Designing a minibinder against a bacterial YbjN domain-containing protein

A tryptophan set in a loop, between an asparagine and an aspartate, was the most distinctive residue of this site on a bacterial YbjN domain-containing protein. The site also took in strands rich in acidic side chains, a short helix and a glycine-containing loop.

Target sequence: MSDDITVEVFRESAPAGLRWLVERGFSRARDLEKETPTMGTLVYRGKNVAFEFSFDARDQCIDAEVIKVERGSLRRNWDGGYSKDIYTHLVAAEGYRGSPMGSLSVHEFESKLDKAIAGWSSLLETAGSKLLSDSSESLG

Starting binder: MKKINLDPGEIYEKFLRQYEKFIKDADFKDFSRIIRIFRRSLFHLNAEIRESFEDEDEAWKYSRELVKVYLLLLREIKKKFKKKKKKKKKK

Here is the predicted structure of the unmutated complex.
Amino acid sequence: MSDDITVEVFRESAPAGLRWLVERGFSRARDLEKETPTMGTLVYRGKNVAFEFSFDARDQCIDAEVIKVERGSLRRNWDGGYSKDIYTHLVAAEGYRGSPMGSLSVHEFESKLDKAIAGWSSLLETAGSKLLSDSSESLG
Amino acid sequence: MKKINLDPGEIYEKFLRQYEKFIKDADFKDFSRIIRIFRRSLFHLNAEIRESFEDEDEAWKYSRELVKVYLLLLREIKKKFKKKKKKKKKK
Repeated sequence: MSDDITVEVFRESAPAGLRWLVERGFSRARDLEKETPTMGTLVYRGKNVAFEFSFDARDQCIDAEVIKVERGSLRRNWDGGYSKDIYTHLVAAEGYRGSPMGSLSVHEFESKLDKAIAGWSSLLETAGSKLLSDSSESLG
Repeated sequence: MKKINLDPGEIYEKFLRQYEKFIKDADFKDFSRIIRIFRRSLFHLNAEIRESFEDEDEAWKYSRELVKVYLLLLREIKKKFKKKKKKKKKK
């Protein structure tokens, strides 16, 4: 029996665990989100910093990236901007020394999707205070 | 309790060789998935390294080196993807 979730389930259910970002001033930017049969994203954008949560249905994994916002647009690395997974950024640019965190499999958690989203939220809440203040200073 | 005897230099070389082979043979249409697969492998290895050491400062030293390896690979992959994207548009 497969416990796999779909992109639709991810996009419908994951926002509940990310509402705290909206309360912190990062509005959901649906126009910047992607939905295909194999990939779905959620984007929460401030004036200078955005967070993107990605689900790949083929791998059943959730990734989280921080992206620099410039003039309302998301600036990604290969377009001359900045985007990096949140853990790597925190280690490299902000001195994070806590437990490593990478792509979070929904199959490795009880309450699967909710726990994977909570994992990224917990990393941000414990180590991401500068990013949560909507400061892109560490993003270059 | 098992301890993993991991040499950061060997880990770095292993990922470099996997990166070169993977990019040579891969379909760049799925570039972000390729990066995520490498990132997941690196983070699993990072977690094993951190569980192998009692001294958190020593474990963090290896974790930081692995993050640097990932950042170097990410930069190289992005350069090659950007170069291939430009050639594809000219055709």

The starting binder, a helical chain of 91 residues, could not be placed on the target with confidence. Each candidate was made from, and compared with, the best design so far, here called the working design. All structures, and every gain, loss or lack of change, were computed rather than measured.

1. R33L reduced predicted binding. It replaced an arginine on the binder's second helix with a hydrophobic side chain, but neither version docked reliably, so there were no contacts to explain the result.

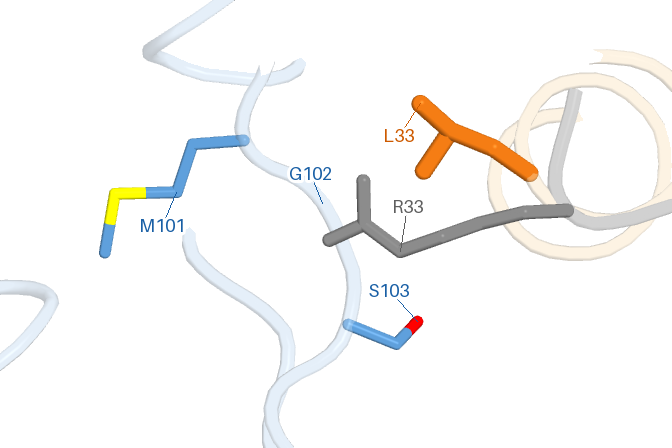
R33L near target M101, G102 and S103, with the old binder laid onto the new pose (old side chain gray, new orange, target blue). These views use one predicted model apiece and draw its polar contacts as dashes; the text goes by what most predictions agree on, which may be fewer bonds.

2. With R33V + N46Q + A47H, predicted binding was weaker. All three mutations lay on the second helix. The binder still had no dependable placement, and the cause remained unclear.

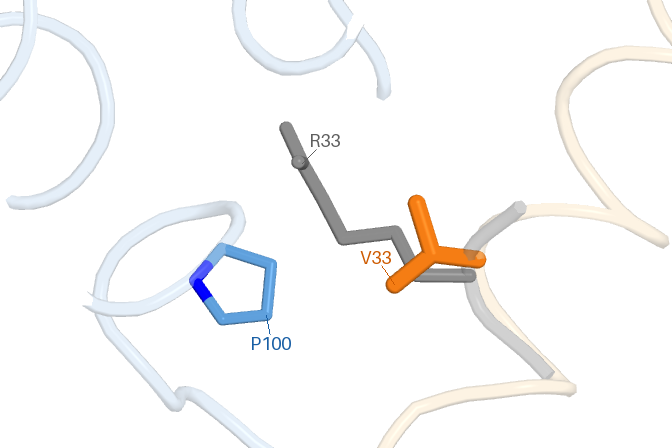
R33V near target P100, with the old binder laid onto the new pose.

3. D30E + R33K + R39L + K78Q was expected to reduce affinity. Two conservative swaps came with the removal of positive charges from the second and third helices. Again no trustworthy complex emerged, and the starting sequence remained the working design.

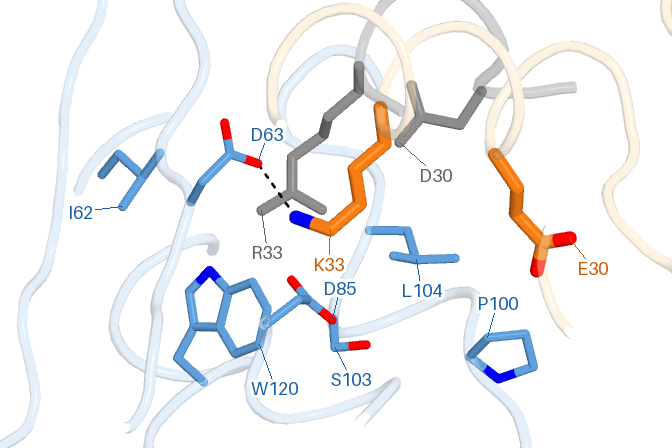
R33K and D30E near target D63, D85 and S103, with the old binder laid onto the new pose.

4. K29A + L74V + K82G improved predicted binding and became the working design. The binder now settled into a credible position, with its second and third helices against the target. Yet none of the new, smaller residues touched the target consistently. Any benefit was perhaps indirect, and could not be assigned to one mutation.

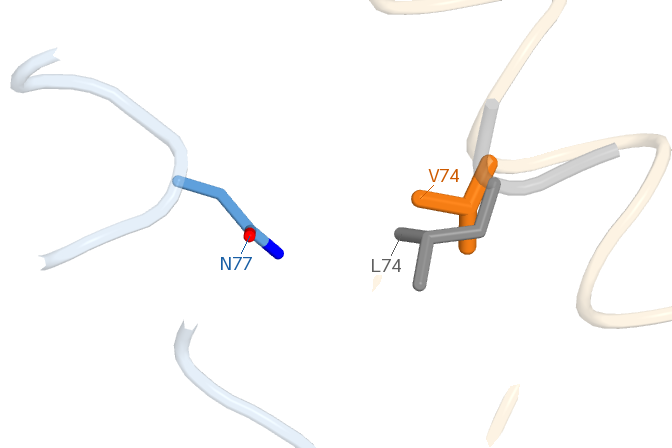
L74V near target N77.

5. S32G + R36Y + Y70L + K78E was predicted to destabilize the complex severely, and no reliable binding mode survived. Binder R36 had formed a salt bridge with target D56, while binder Y70 and K78 had rested against target T88 and W78, respectively. Losing positive charge at an acidic site probably hurt, though glycine could also have loosened the second helix.

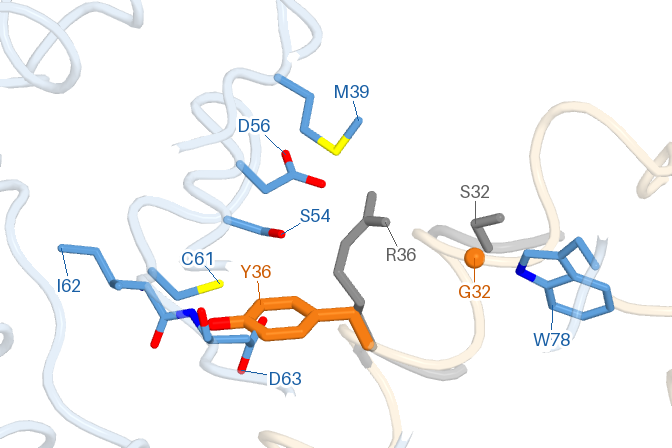
R36Y and S32G, laid onto the earlier pose, near target M39, S54, D56 and D63.

6. R39K + R50A + S63R + K78N left predicted binding about the same and was not kept. In a shifted pose, binder K39 retained the arginine's salt bridges to target D63 and D85. Alanine at 50 gave up hydrogen bonds to the backbone of target R97 and G98, but the new binder R63 reached G98, and binder N78 bonded to the backbone of target N77. Gains and losses may have cancelled.

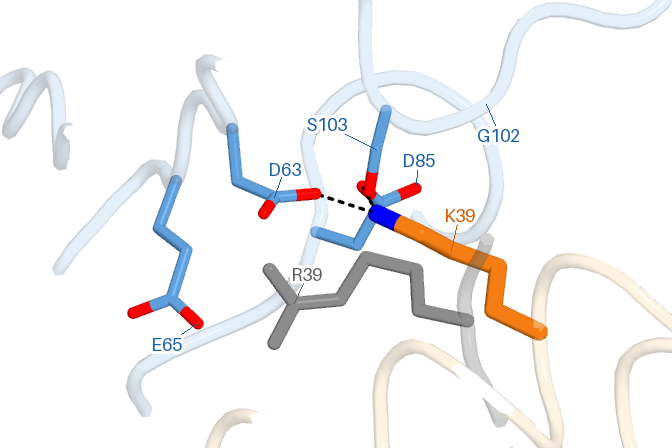
R39K near target D63, E65 and D85.

7. For R33N + R39K + R50S + Y70V, predicted binding was much weaker. The model could no longer place the binder, whose R33 had paired with target D59 and whose Y70 had leaned on target T88. Candidate 6 had tolerated both R39K and a small residue at 50, so suspicion fell on R33N and Y70V.

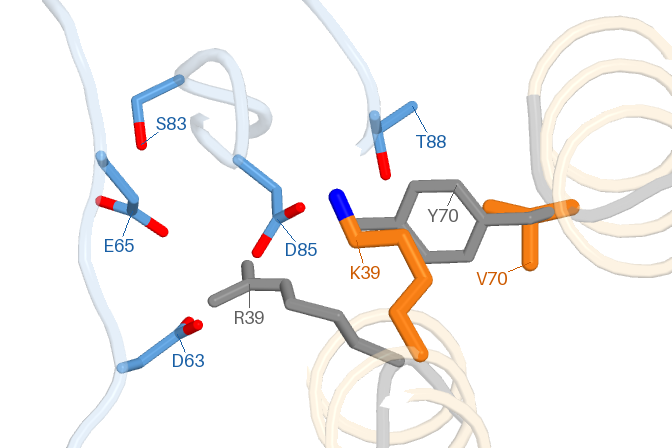
R39K and Y70V near target D63, D85 and T88.

8. R39K + W60F + L71H + R75D was predicted to stabilize the complex, and all four mutations were carried forward. The pose shifted, with binder K39 still bridging to target D63 and D85 and now touching G102. The smaller ring at binder 60 lay against target G95 and R97 instead of V91, Y96 and R97. Where binder L71 had only grazed target A92, histidine hydrogen-bonded to T88, and the unchanged binder R64 bonded to the backbone of A92. Binder D75 made no lasting contact. The polar residue at 71 was a plausible contributor, but was not isolated.

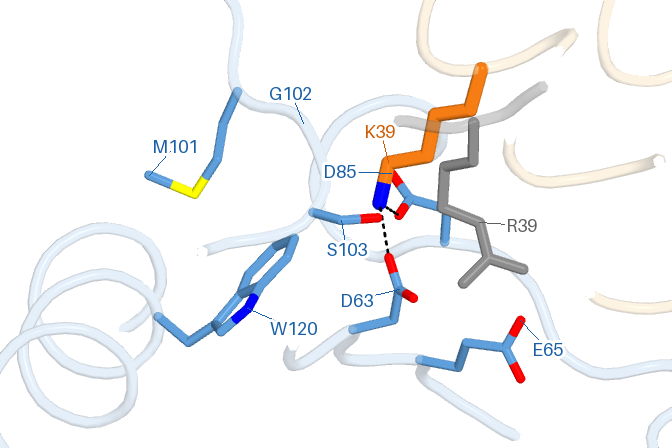
R39K near target D63, D85, M101 and G102.

9. After L6F, predicted binding was essentially unchanged, and the leucine stayed. Neither side chain, in a loop near the binder's N-terminus, engaged the target.

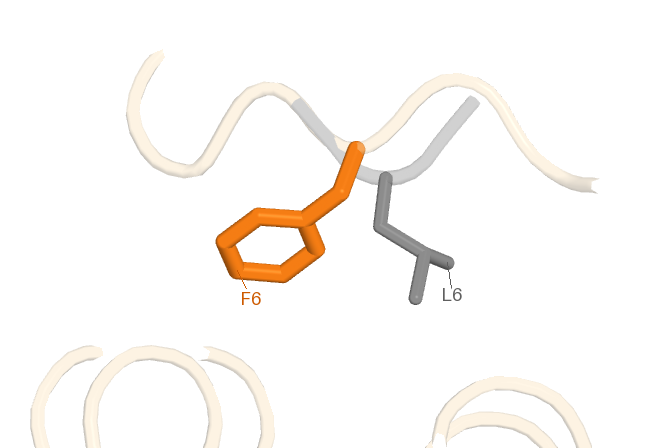
L6F, with no target residue close enough to be drawn.

10. H71N was expected to enhance affinity and joined the working design. Asparagine kept the histidine's hydrogen bond to target T88, added one to that residue's backbone and touched target K84. Its compact amide, both donor and acceptor, apparently fitted this polar spot better than a ring. Farther along the helix, binder K78 gained a salt bridge to target E65.

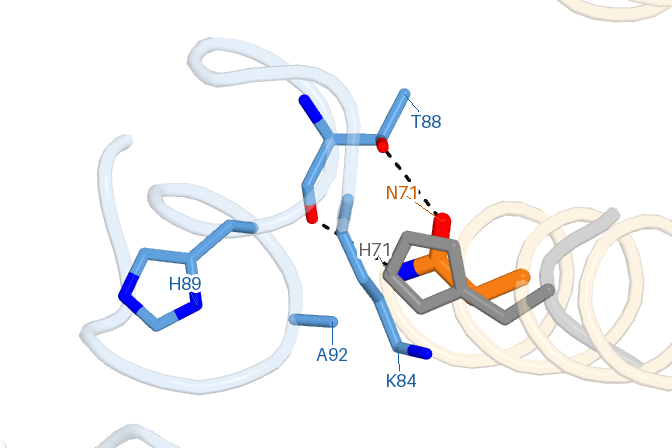
H71N near target K84, T88, H89 and A92.

11. D25S made no appreciable difference to predicted binding and was set aside. This position on the binder's first helix had no persistent target contact with either residue.

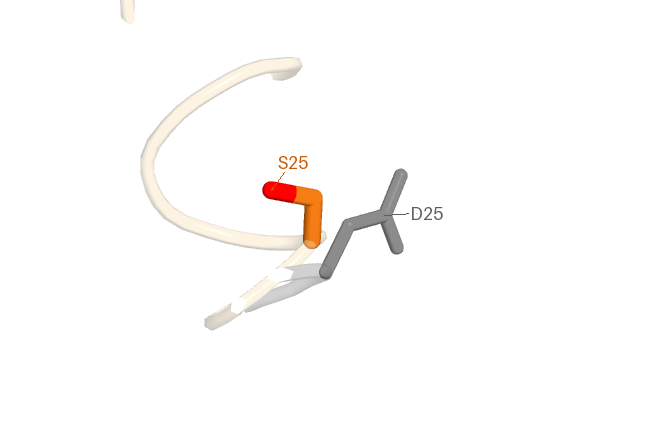
D25S, with no target residue close enough to be drawn.

12. K39H sharply reduced predicted binding, leaving the docking uncertain. Binder K39 had formed a salt bridge with target D85, hydrogen-bonded to the backbone of M101 and lain against G102. Histidine is shorter and mostly uncharged at neutral pH. Since arginine and lysine had both served here, the position seemed to need a long, positive side chain.

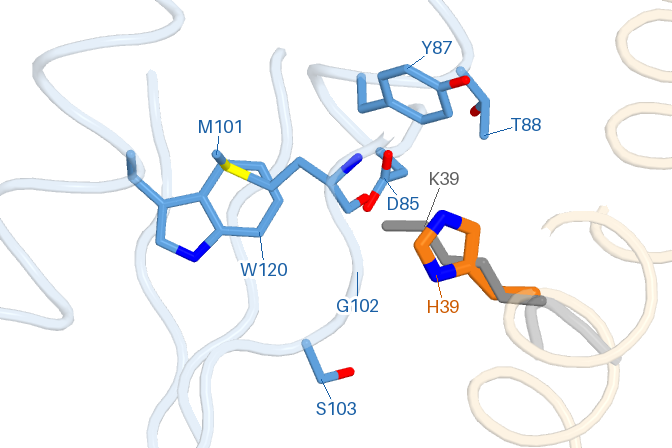
K39H, laid onto the earlier pose, near target D85, M101 and G102.

13. R36Y + K39T + K78F + K83S was expected to reduce affinity greatly, and the pose became unreliable. In the working design, binder R36 paired with target D56, D59 and D63, binder K39 with target D85, and binder K78 with target E65. Binder K83 merely brushed target W78. Stripping the partners from this acidic surface was the likely cause, and given candidate 12, the change at 39 might have been enough.

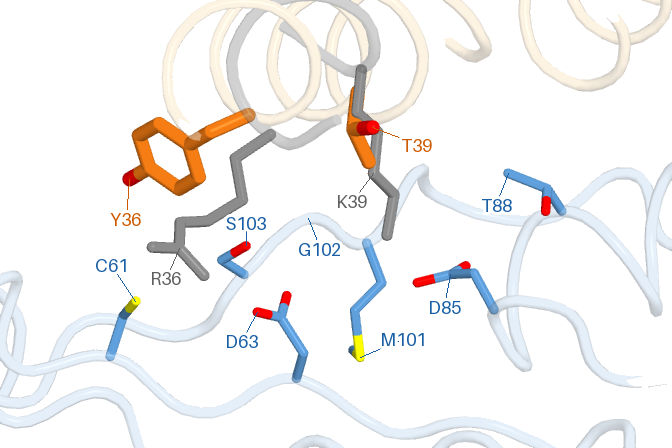
R36Y and K39T, laid onto the earlier pose, near target C61, D63, D85 and S103.

14. With L42R + F43L + R64E, predicted binding was far weaker and no convincing complex remained. Binder F43 had nestled among target Y87, P100, M101 and G102, a patch that leucine might cover less well. Binder R64 had donated hydrogen bonds to the backbone of target V91 and A92, which a glutamate side chain could not do. Binder L42 had hardly reached target T88, but a charge there could also have been disruptive. These effects could not be separated.

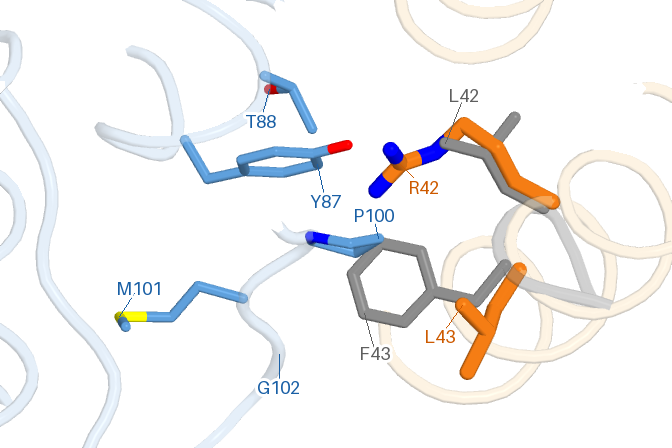
F43L and L42R, laid onto the earlier pose, near target Y87, T88, P100 and M101.

15. V67K was predicted to destabilize the complex strongly. Binder V67 had sat against T88 and V91 on the target's helix, and with lysine there was no dependable fit. A long, charged side chain presumably could not be accommodated where a small hydrophobic one had packed, however acidic the rest of the site.

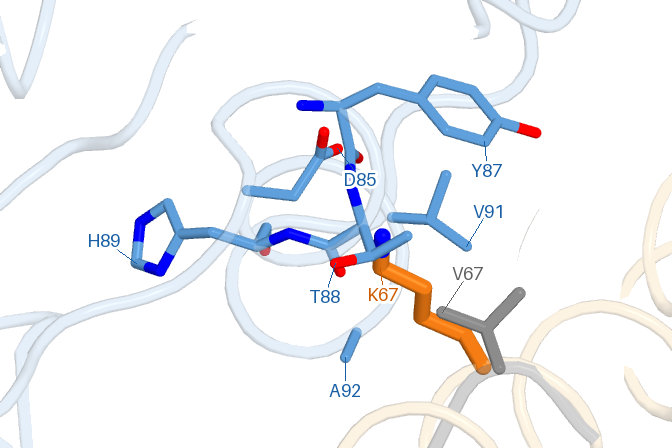
V67K, laid onto the earlier pose, near target Y87, T88 and V91.

16. F28E + S32K + N46M gave stronger predicted binding and became the working design. Binder F28 had made no regular contact, and S32 only marginal ones. Now binder E28 formed a salt bridge with target K34, binder K32 formed one with target E52, and both lay against target M39. Binder M46 just skimmed target Y87. Extending the interface with complementary charges was the likeliest explanation, though no mutation was tested alone.

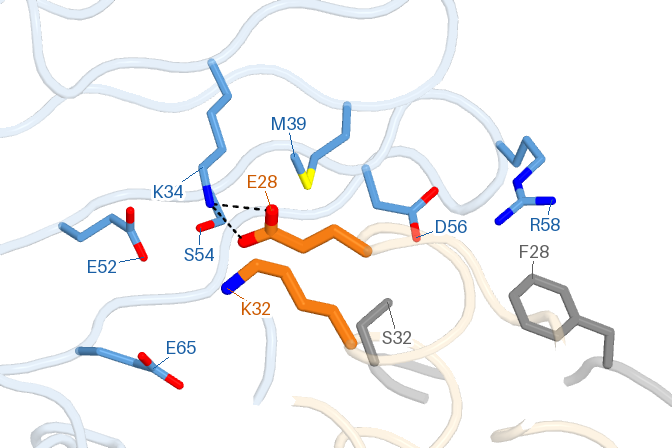
S32K and F28E near target K34, M39, E52 and S54.

17. F60L reduced predicted binding substantially. Binder F60 had spread across target G95, Y96 and R97, whereas leucine reached only R97. Binder E56 also lost a backbone hydrogen bond to that arginine, and binder K39 lost its bond to target M101 while regaining a salt bridge with D63. A flat aromatic face appeared to suit this loop better than a branched aliphatic group.

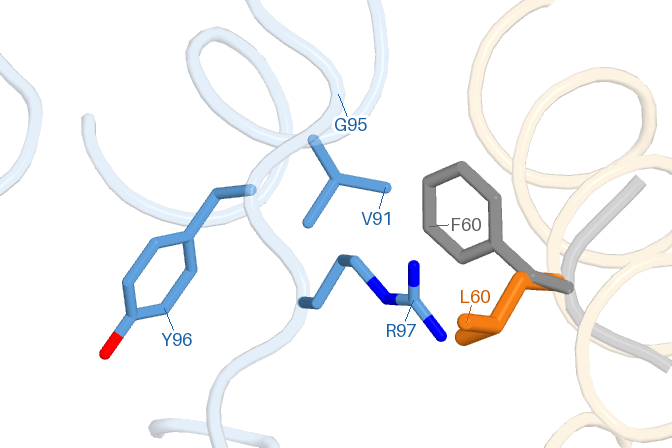
F60L near target V91, G95, Y96 and R97.

18. K32R + R36K + F60Y + N71H was expected to reduce affinity by a wide margin. The pose shifted, and binder R32 lay near the like-charged target R76 instead of pairing with E52. Binder K36 kept target D56 and D59 but lost D63 and S103, and binder E28 left target K34 and M39. Binder Y60 preserved the ring's packing, while H71 undid the mutation from candidate 10 and lost the backbone bond to target T88. Chemically similar residues were not necessarily interchangeable, although the blame could not be apportioned.

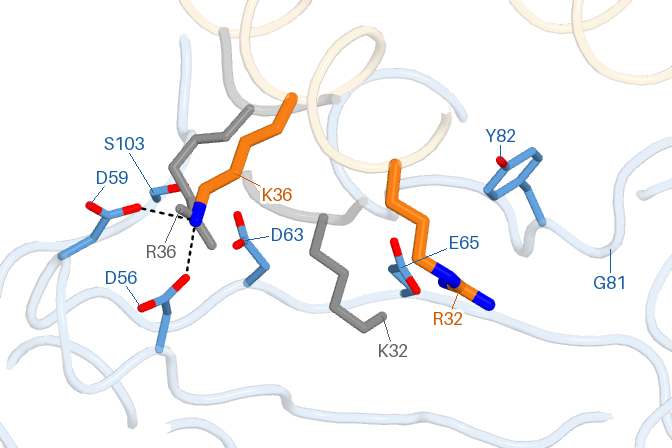
R36K and K32R near target D56, D59, D63 and S103.

The best design was candidate 16, with a confidently modelled interface and far stronger predicted binding than the start. It carried F28E + K29A + S32K + R39K + N46M + W60F + L71N + L74V + R75D + K82G.

Final binder: MKKINLDPGEIYEKFLRQYEKFIKDADEADFKRIIRIFKRSLFHLMAEIRESFEDEDEAFKYSRELVKVYNLLVDEIKKKFGKKKKKKKKK

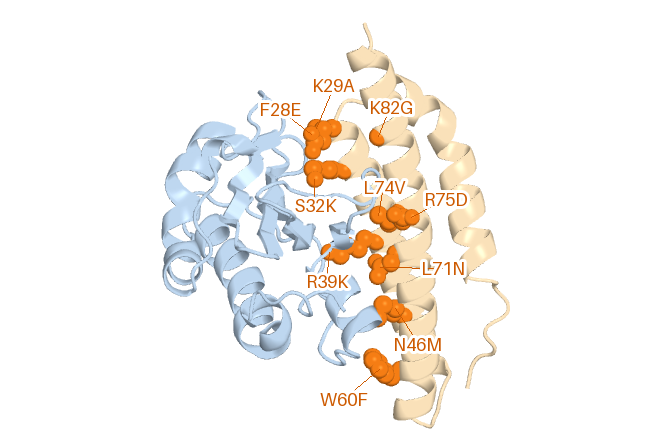
The whole final complex, with the target pale blue, the binder pale orange and side chains that differ from the start as orange spheres.

The predictions favored a binder that met the target's acidic surface with long, positive side chains from its second helix: K32 opposite target E52, R33 opposite D59, R36 among D56, D59 and D63, and K39 opposite D85. Binder K78, on the third helix, did the same for target E65. Around the edge the charges reversed, with binder E28, D30 and D57 meeting target K34, R58 and R97, respectively.

Elsewhere they favored close packing and hydrogen bonds: an aromatic ring at binder 60 over target G95 to R97, a small hydrophobic residue at 67 against target T88 and V91, and asparagine at 71 bonding to T88. Single mutations supported these choices and the positive charge at 39. The case for keeping binder R36, F43, R64 and Y70 rested on their contacts and on combined mutations. The changes to avoid were neutralizing binder 39, putting lysine at 67, trading the ring at 60 for leucine, and assuming that lysine and arginine could be swapped everywhere. The mutations tried at binder 6 and 25, away from the interface, offered no predicted gain.